# Exploring a minibinder's interface with a Sphingomonas DUF3617 protein

The binder covers a broad, largely hydrophobic surface of beta strands, rimmed by loops and helices, on a DUF3617 domain-containing protein from an unclassified Sphingomonas. The binder itself has 71 residues, arranged as two helices joined by a loop.

Target sequence: MNRIALAPIALAFALAACNQGPSVSLTNASPEEVAKAVDKAGANQKMKPGQWELKLEVIEIEGPGITPDMQAAMKAQGSRTDSKCVTKEDVDKPMSEILAGAPSSQCKFSKYSIQGGKVESEMSCPGPGGAMTIKSDATYTDESITAVAETNMTMPTGKAHSKMRISGKRTGECTTPAAPAKK

Starting binder: MSEEERELVEEVEMEFRYLKMPFKMVLEHVAAALGFPPDLEEIERQFEEFFERMFREFLERVRREEEKEKR

Here is the predicted structure of the unmutated complex.
Amino acid sequence: MNRIALAPIALAFALAACNQGPSVSLTNASPEEVAKAVDKAGANQKMKPGQWELKLEVIEIEGPGITPDMQAAMKAQGSRTDSKCVTKEDVDKPMSEILAGAPSSQCKFSKYSIQGGKVESEMSCPGPGGAMTIKSDATYTDESITAVAETNMTMPTGKAHSKMRISGKRTGECTTPAAPAKK
Amino acid sequence: MSEEERELVEEVEMEFRYLKMPFKMVLEHVAAALGFPPDLEEIERQFEEFFERMFREFLERVRREEEKEKR
Repeated sequence: MNRIALAPIALAFALAACNQGPSVSLTNASPEEVAKAVDKAGANQKMKPGQWELKLEVIEIEGPGITPDMQAAMKAQGSRTDSKCVTKEDVDKPMSEILAGAPSSQCKFSKYSIQGGKVESEMSCPGPGGAMTIKSDATYTDESITAVAETNMTMPTGKAHSKMRISGKRTGECTTPAAPAKK
Repeated sequence: MSEEERELVEEVEMEFRYLKMPFKMVLEHVAAALGFPPDLEEIERQFEEFFERMFREFLERVRREEEKEKR
């Protein structure tokens, strides 16, 4: 008569260990398929509203017409920052609405995944000398993001390569006015 | 400006135009995937200004070399 009381507790611990957010995993997908899958899974509304500090850094940049002086200047002066108020309306906006008509709508995703605070993507986009490839990896929480992206393209003049880091951190409640709602 | 210099300027201008595209696509893609607003416009604007300044400095260097050849 004492065999039943112990089994339910073990199952509860197993479920807690598997507590993961929504996930997406696609291969060879269009931007529309990616956005639809992300929106359906609810995987794209993880960021907390508030004041965010954003930074973009140029890590590597190379191309046939990029002289050593230009390369050095882009790396030394390529860091850009912004601070802005991110609203609940912003973070609740579906990916399909954000990307409608965007330049990335011409790309194809060989890989796209969101799992456990990580986004991975590999996309191929039209370029001047053939497809350009963009591989990106992001790690995020509800108050931070760090993304690294690497691009390779062929141009009529030769090959080009870039590597960049995008980072963001929530610093608190908004201290600047929210941007007006977009059309 | 010589034909060789004109071709170089056009090549560099094309390179700058296409080097900006991946930055825009990555910013757009990452922002959208995380519900981050596409209001990365200020960072994009700062990059546009930076690339334009670098291109203007390049053009001034080409002009100075052309003036030396005319002396």

All structures and changes in binding described here come from computation, not experiment. Each variant makes swaps in the working design, the best binder so far, and is compared with it.

## Variant 1

Problem: What do Met14Glu, Glu28Ile and Pro37Val do to the starting binder?

Solution: They are predicted to impair binding and are dropped. Originally, Glu28 hydrogen-bonds to target Ser104, Pro37 rests against target Asp90, and Met14 makes little contact. The variant cannot be placed reliably on the target, so the cause is unclear.

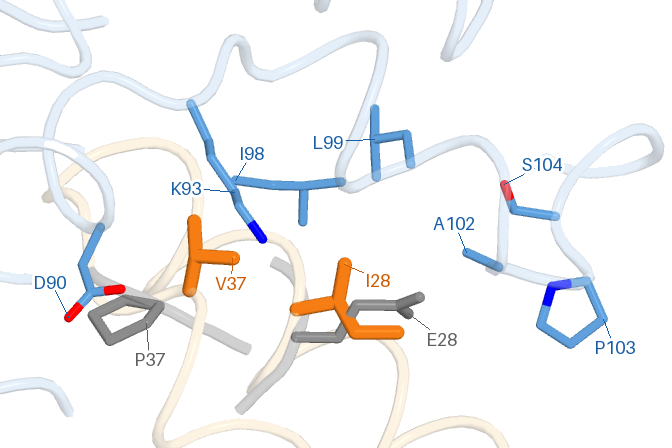
Glu28Ile and Pro37Val near target Ser104 and Asp90, with old side chains gray, new ones orange and target residues blue. In every panel, a dashed line is a polar contact in that particular model; the text follows the consensus of the predictions, so the two can differ.

## Variant 2

Problem: How do Leu19Phe, Glu28Asp and Ala32Leu fare?

Solution: Predicted binding stays about level, so none is kept. The larger Phe19 reaches target Ile66 and Ala160 as well as Ile61, and Asp28 still hydrogen-bonds to target Ser104. Leu32 loses target Ile98, so gains and losses may cancel.

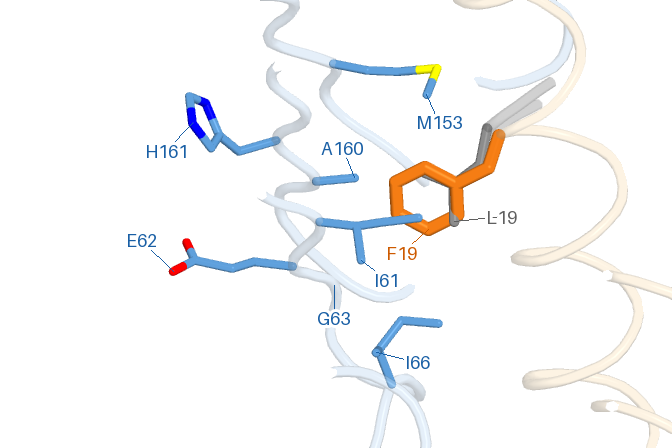
Leu19Phe among target Ile61, Ile66 and Ala160.

## Variant 3

Problem: What follows from the charge reversal Glu42Lys?

Solution: It is predicted to leave binding much the same and is set aside. Lys42, on the second helix, adds a salt bridge to target Asp82, possibly too modest a gain against competition from water.

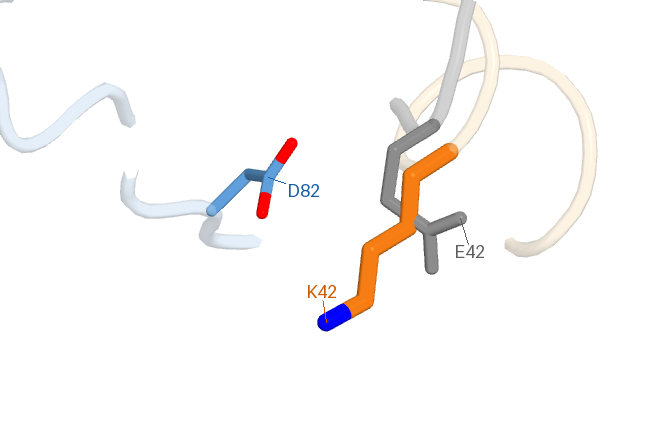
Glu42Lys beside target Asp82.

## Variant 4

Problem: What happens with Glu15Lys, Ala32Val and Met54Arg?

Solution: The trio is predicted to impair binding and is discarded. Beforehand, Glu15 hydrogen-bonds to the backbone of target Gly65, while Ala32 and Met54 meet hydrophobic patches. A charged Arg54 may suit target Met70 and Ala73 poorly, but there is no trustworthy model of this complex to check.

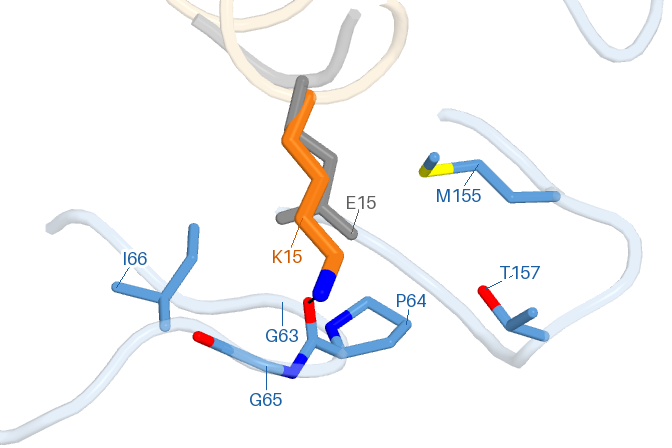
Glu15Lys near target Pro64, Gly65 and Met155.

## Variant 5

Problem: What comes of replacing two aromatics through Tyr18Ala and Phe23Met?

Solution: Little change in binding is predicted, and the working design stands. Ala18 retains target Met153 but no longer reaches Pro128 or Met155. Met23 contacts target Leu56 and Met164, as the phenylalanine does.

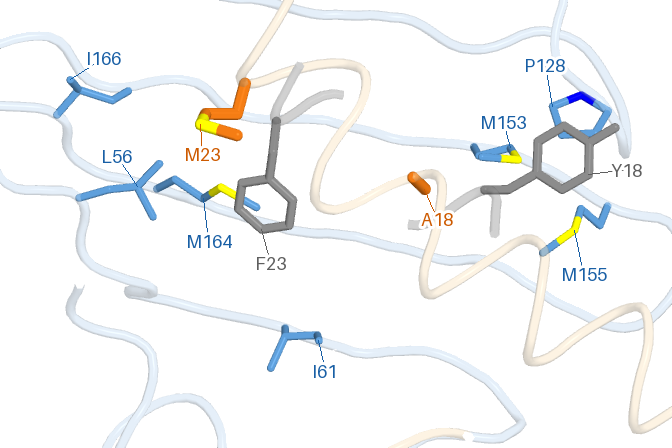
Phe23Met and Tyr18Ala with target Leu56, Pro128, Met153 and Met164.

## Variant 6

Problem: How does the binder respond to Ala32Val and Phe51Thr?

Solution: Computed binding hardly moves, so neither swap is adopted. Val32 keeps target Leu99 but loses Met95 and Ile98, and Thr51 only grazes target Met74. The original contacts may contribute little.

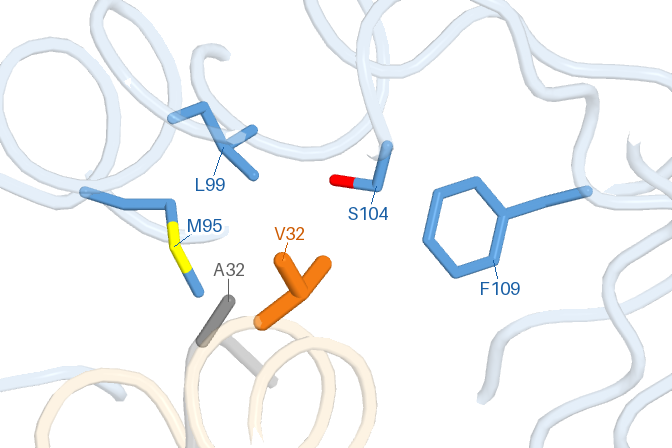
Ala32Val near target Met95 and Leu99, with the old binder overlaid on the new pose.

## Variant 7

Problem: What is the effect of Val26Ala, Ala33Thr and Gln46Phe?

Solution: Together they are predicted to improve binding, and all enter the working design. Where Ala33 makes only glancing contact, Thr33 hydrogen-bonds to target Tyr112 and touches Ile114 and Val119. Phe46 gives up a hydrogen bond to the backbone of target Thr81 to lie along Gly78, Ser79 and Arg80. Ala26 largely withdraws from target Ala149. The new hydroxyl and broad ring plausibly help, but no swap can be credited separately.

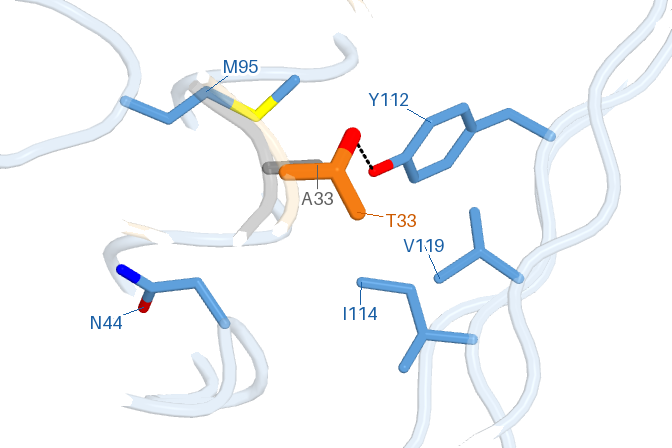
Ala33Thr beside target Tyr112, Ile114 and Val119.

## Variant 8

Problem: What does Phe23Met do on its own?

Solution: It is predicted to improve binding greatly and is carried forward. Both side chains contact target Val58, Ile61, Ser162 and Met164, so the partners alone do not explain the gain. Flexible methionine may fit these strands more comfortably than a rigid ring. In variant 5, Tyr18Ala or the different background may mask that benefit.

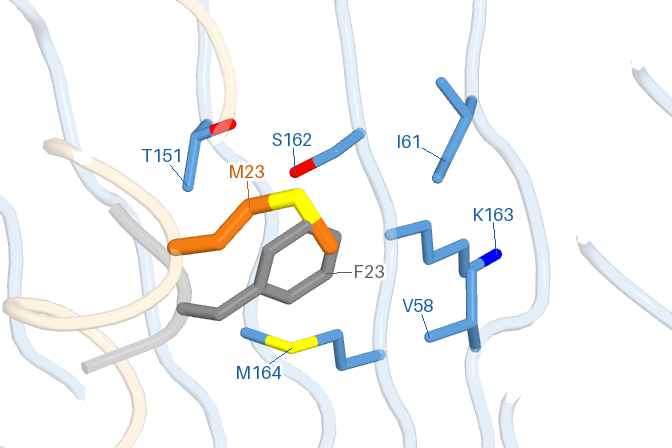
Phe23Met against target Val58, Ile61, Ser162 and Met164.

## Variant 9

Problem: Where do Met21Lys, Glu28Leu and Glu42Arg lead?

Solution: This combination is predicted to impair binding severely and is rejected. Lys21 loses methionine's hydrophobic contacts with target Pro128 and Met132, and Leu28 forfeits the hydrogen bonds to target Ser104. Arg42 trades salt bridges with target Arg80 and Lys84 for one with Asp82, while sitting near the like-charged Lys84. Any of these could contribute.

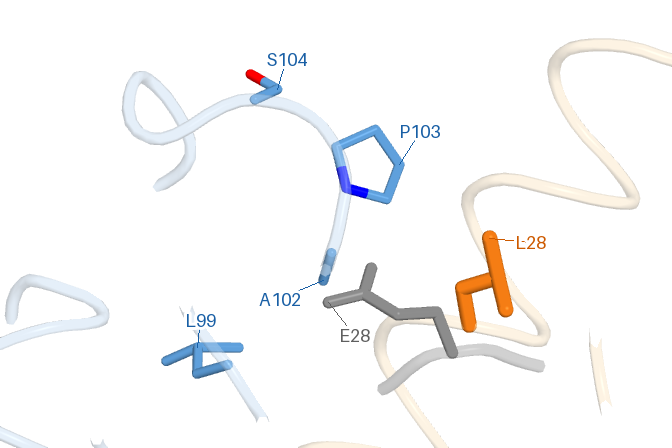
Glu28Leu by target Ala102, Pro103 and Ser104.

## Variant 10

Problem: How does Pro37Val fare alone?

Solution: It is predicted to impair binding, so proline stays. In the binder's loop, Pro37 nestles against target Asp90, Lys93 and Ile98, whereas valine merely brushes Lys84 and Lys93. Proline's ring may hold the loop in a shape that suits this rim.

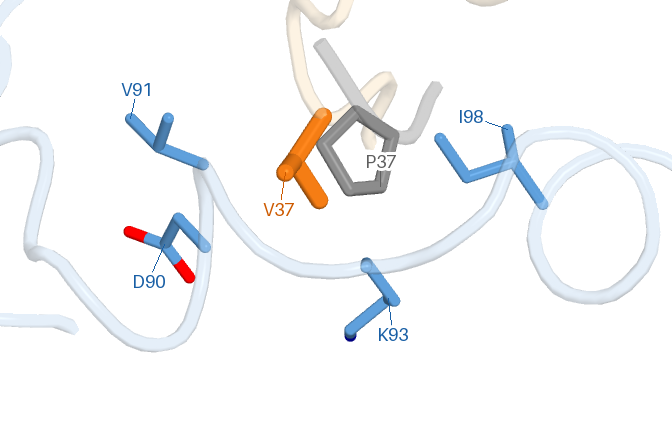
Pro37Val near target Asp90, Lys93 and Ile98.

## Variant 11

Problem: What does adding a hydroxyl through Phe58Tyr do?

Solution: The swap is predicted to impair binding and is left behind. Either ring contacts target Met70, which offers no local explanation. Elsewhere, binder Phe16 loses target Met70, and binder Met14 and Tyr18 lose target Pro156, suggesting a shift in seating.

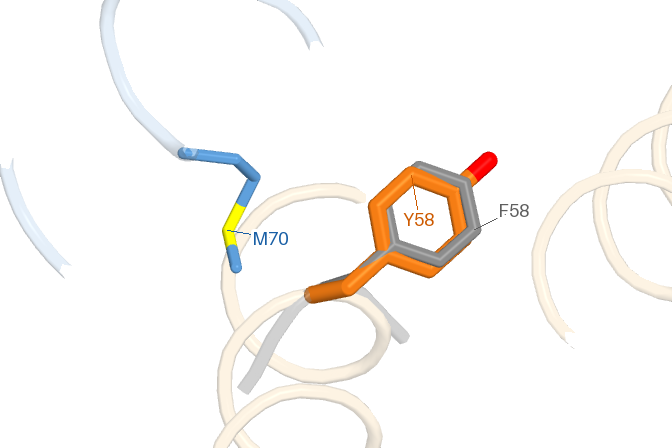
Phe58Tyr beside target Met70.

## Variant 12

Problem: What results from Pro22Ser and Ala31Leu?

Solution: The pair is predicted to improve binding and joins the working design. Ser22 keeps proline's contacts with target Met132, Thr151 and Met153, loses Ile134, and adds a hydrogen bond to Thr151. Removing a proline may also relax the first helix. Leu31 just reaches target Leu54, where alanine has no steady partner. Each swap's share is unresolved.

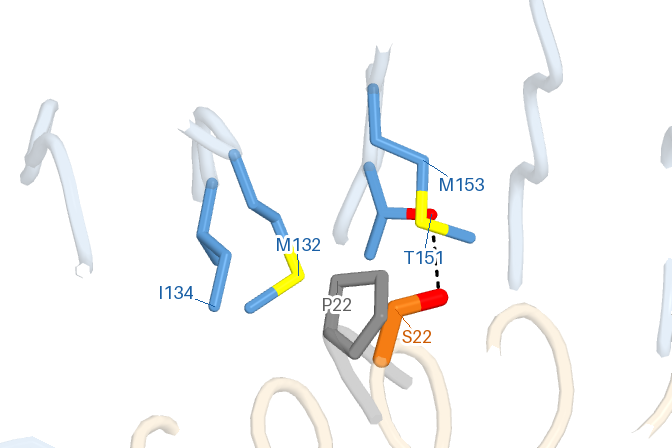
Pro22Ser among target Met132, Ile134, Thr151 and Met153.

## Variant 13

Problem: How do Met23Tyr, Leu27Trp and Thr33Met play out?

Solution: They are predicted to impair binding, and none is retained. Tyr23 adds hydrogen bonds to the target backbone at Glu60 and Lys163, Trp27 gains target Met164, and Met33 forms a backbone hydrogen bond with target Lys46. These gains do not explain the result, though bulky rings may crowd the strands.

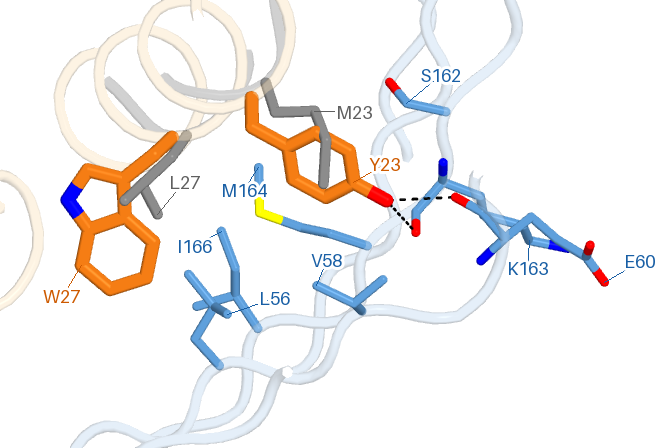
Met23Tyr and Leu27Trp with target Leu56, Glu60, Lys163 and Met164.

## Variant 14

Problem: What does Pro37Val do in the updated working design?

Solution: Once more it is predicted to impair binding and is dropped. Val37 gains a backbone hydrogen bond with target Lys84 but loses Val86 and Asp90. Binder Pro38 and Asp39 lose their own backbone bonds to that lysine, again suggesting that proline organizes the loop.

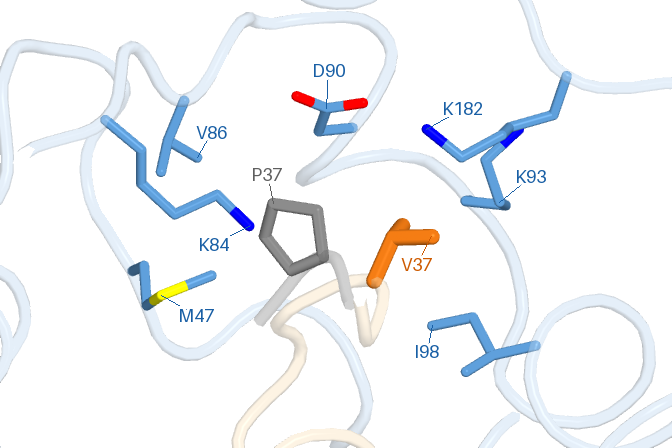
Pro37Val near target Lys84, Val86, Asp90 and Lys93.

## Variant 15

Problem: What about Glu15Thr, His29Glu and Arg61Ser?

Solution: Binding is predicted to hold about steady, so the working design remains. Thr15 hydrogen-bonds to the target backbone at Pro64 instead of Gly65. Glu29 loses target Phe109 and Ser121, and Ser61 loses target Thr67. New packing elsewhere may compensate.

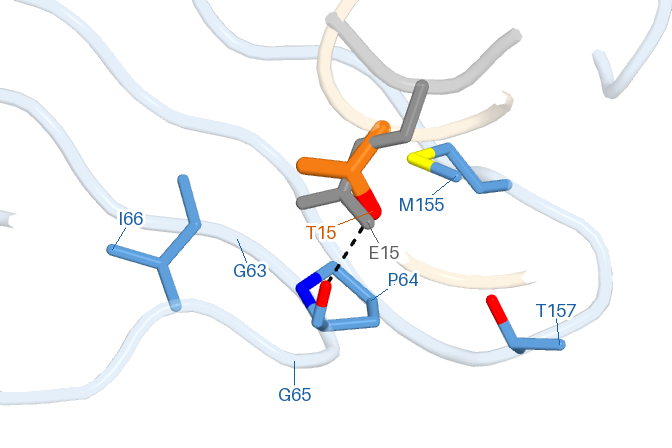
Glu15Thr alongside target Pro64, Gly65, Ile66 and Met155.

## Variant 16

Problem: How do Val30Thr and Glu44Arg affect the design?

Solution: No appreciable change in binding is predicted, and neither is kept. Thr30, similar in size to valine, makes firmer contact with target Ser136. Binder position 44 has no steady partner with either charge.

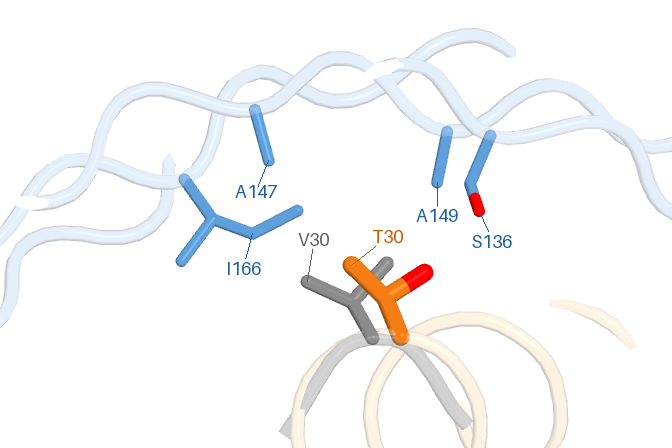
Val30Thr near target Ser136, Ala147, Ala149 and Ile166.

## What this target wants

The best design is variant 12, which is predicted to bind far better than the start. It carries Pro22Ser, Phe23Met, Val26Ala, Ala31Leu, Ala33Thr and Gln46Phe.

Final binder: MSEEERELVEEVEMEFRYLKMSMKMALEHVLATLGFPPDLEEIERFFEEFFERMFREFLERVRREEEKEKR

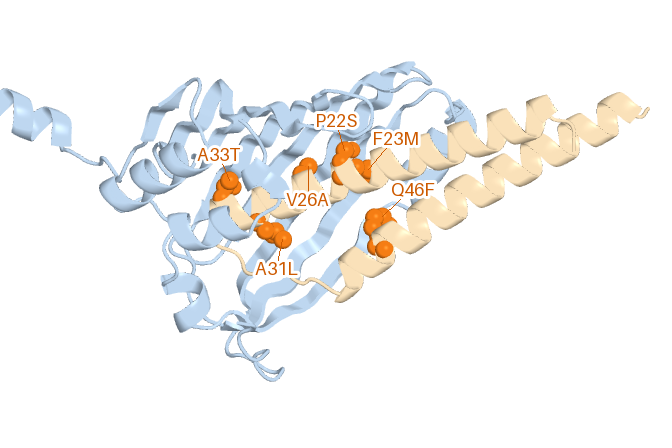
The whole final complex, with the target pale blue, the binder pale orange and side chains that differ from the start as orange spheres.

The predictions favor hydrophobic coverage of the target's strands, supplied by binder Leu19, Met23, Leu27, Leu34, Phe36, Phe46, Phe47 and Phe50. The clearest single preferences are flexible methionine at binder position 23 and proline at 37, beside a stretch that makes backbone hydrogen bonds with target Asp82 and Lys84. Small hydroxyl-bearing residues at 22 and 33 and an aromatic at 46 are also favored, though only as parts of combinations.

The predictions argue against valine at binder position 37 and tyrosine at 58. Less certainly, because these swaps come in groups, they disfavor bulky aromatics at 23 and 27 together, and support keeping methionine at 21 and 54, a hydrogen-bonding side chain at 28, and glutamate at 42 facing target Arg80.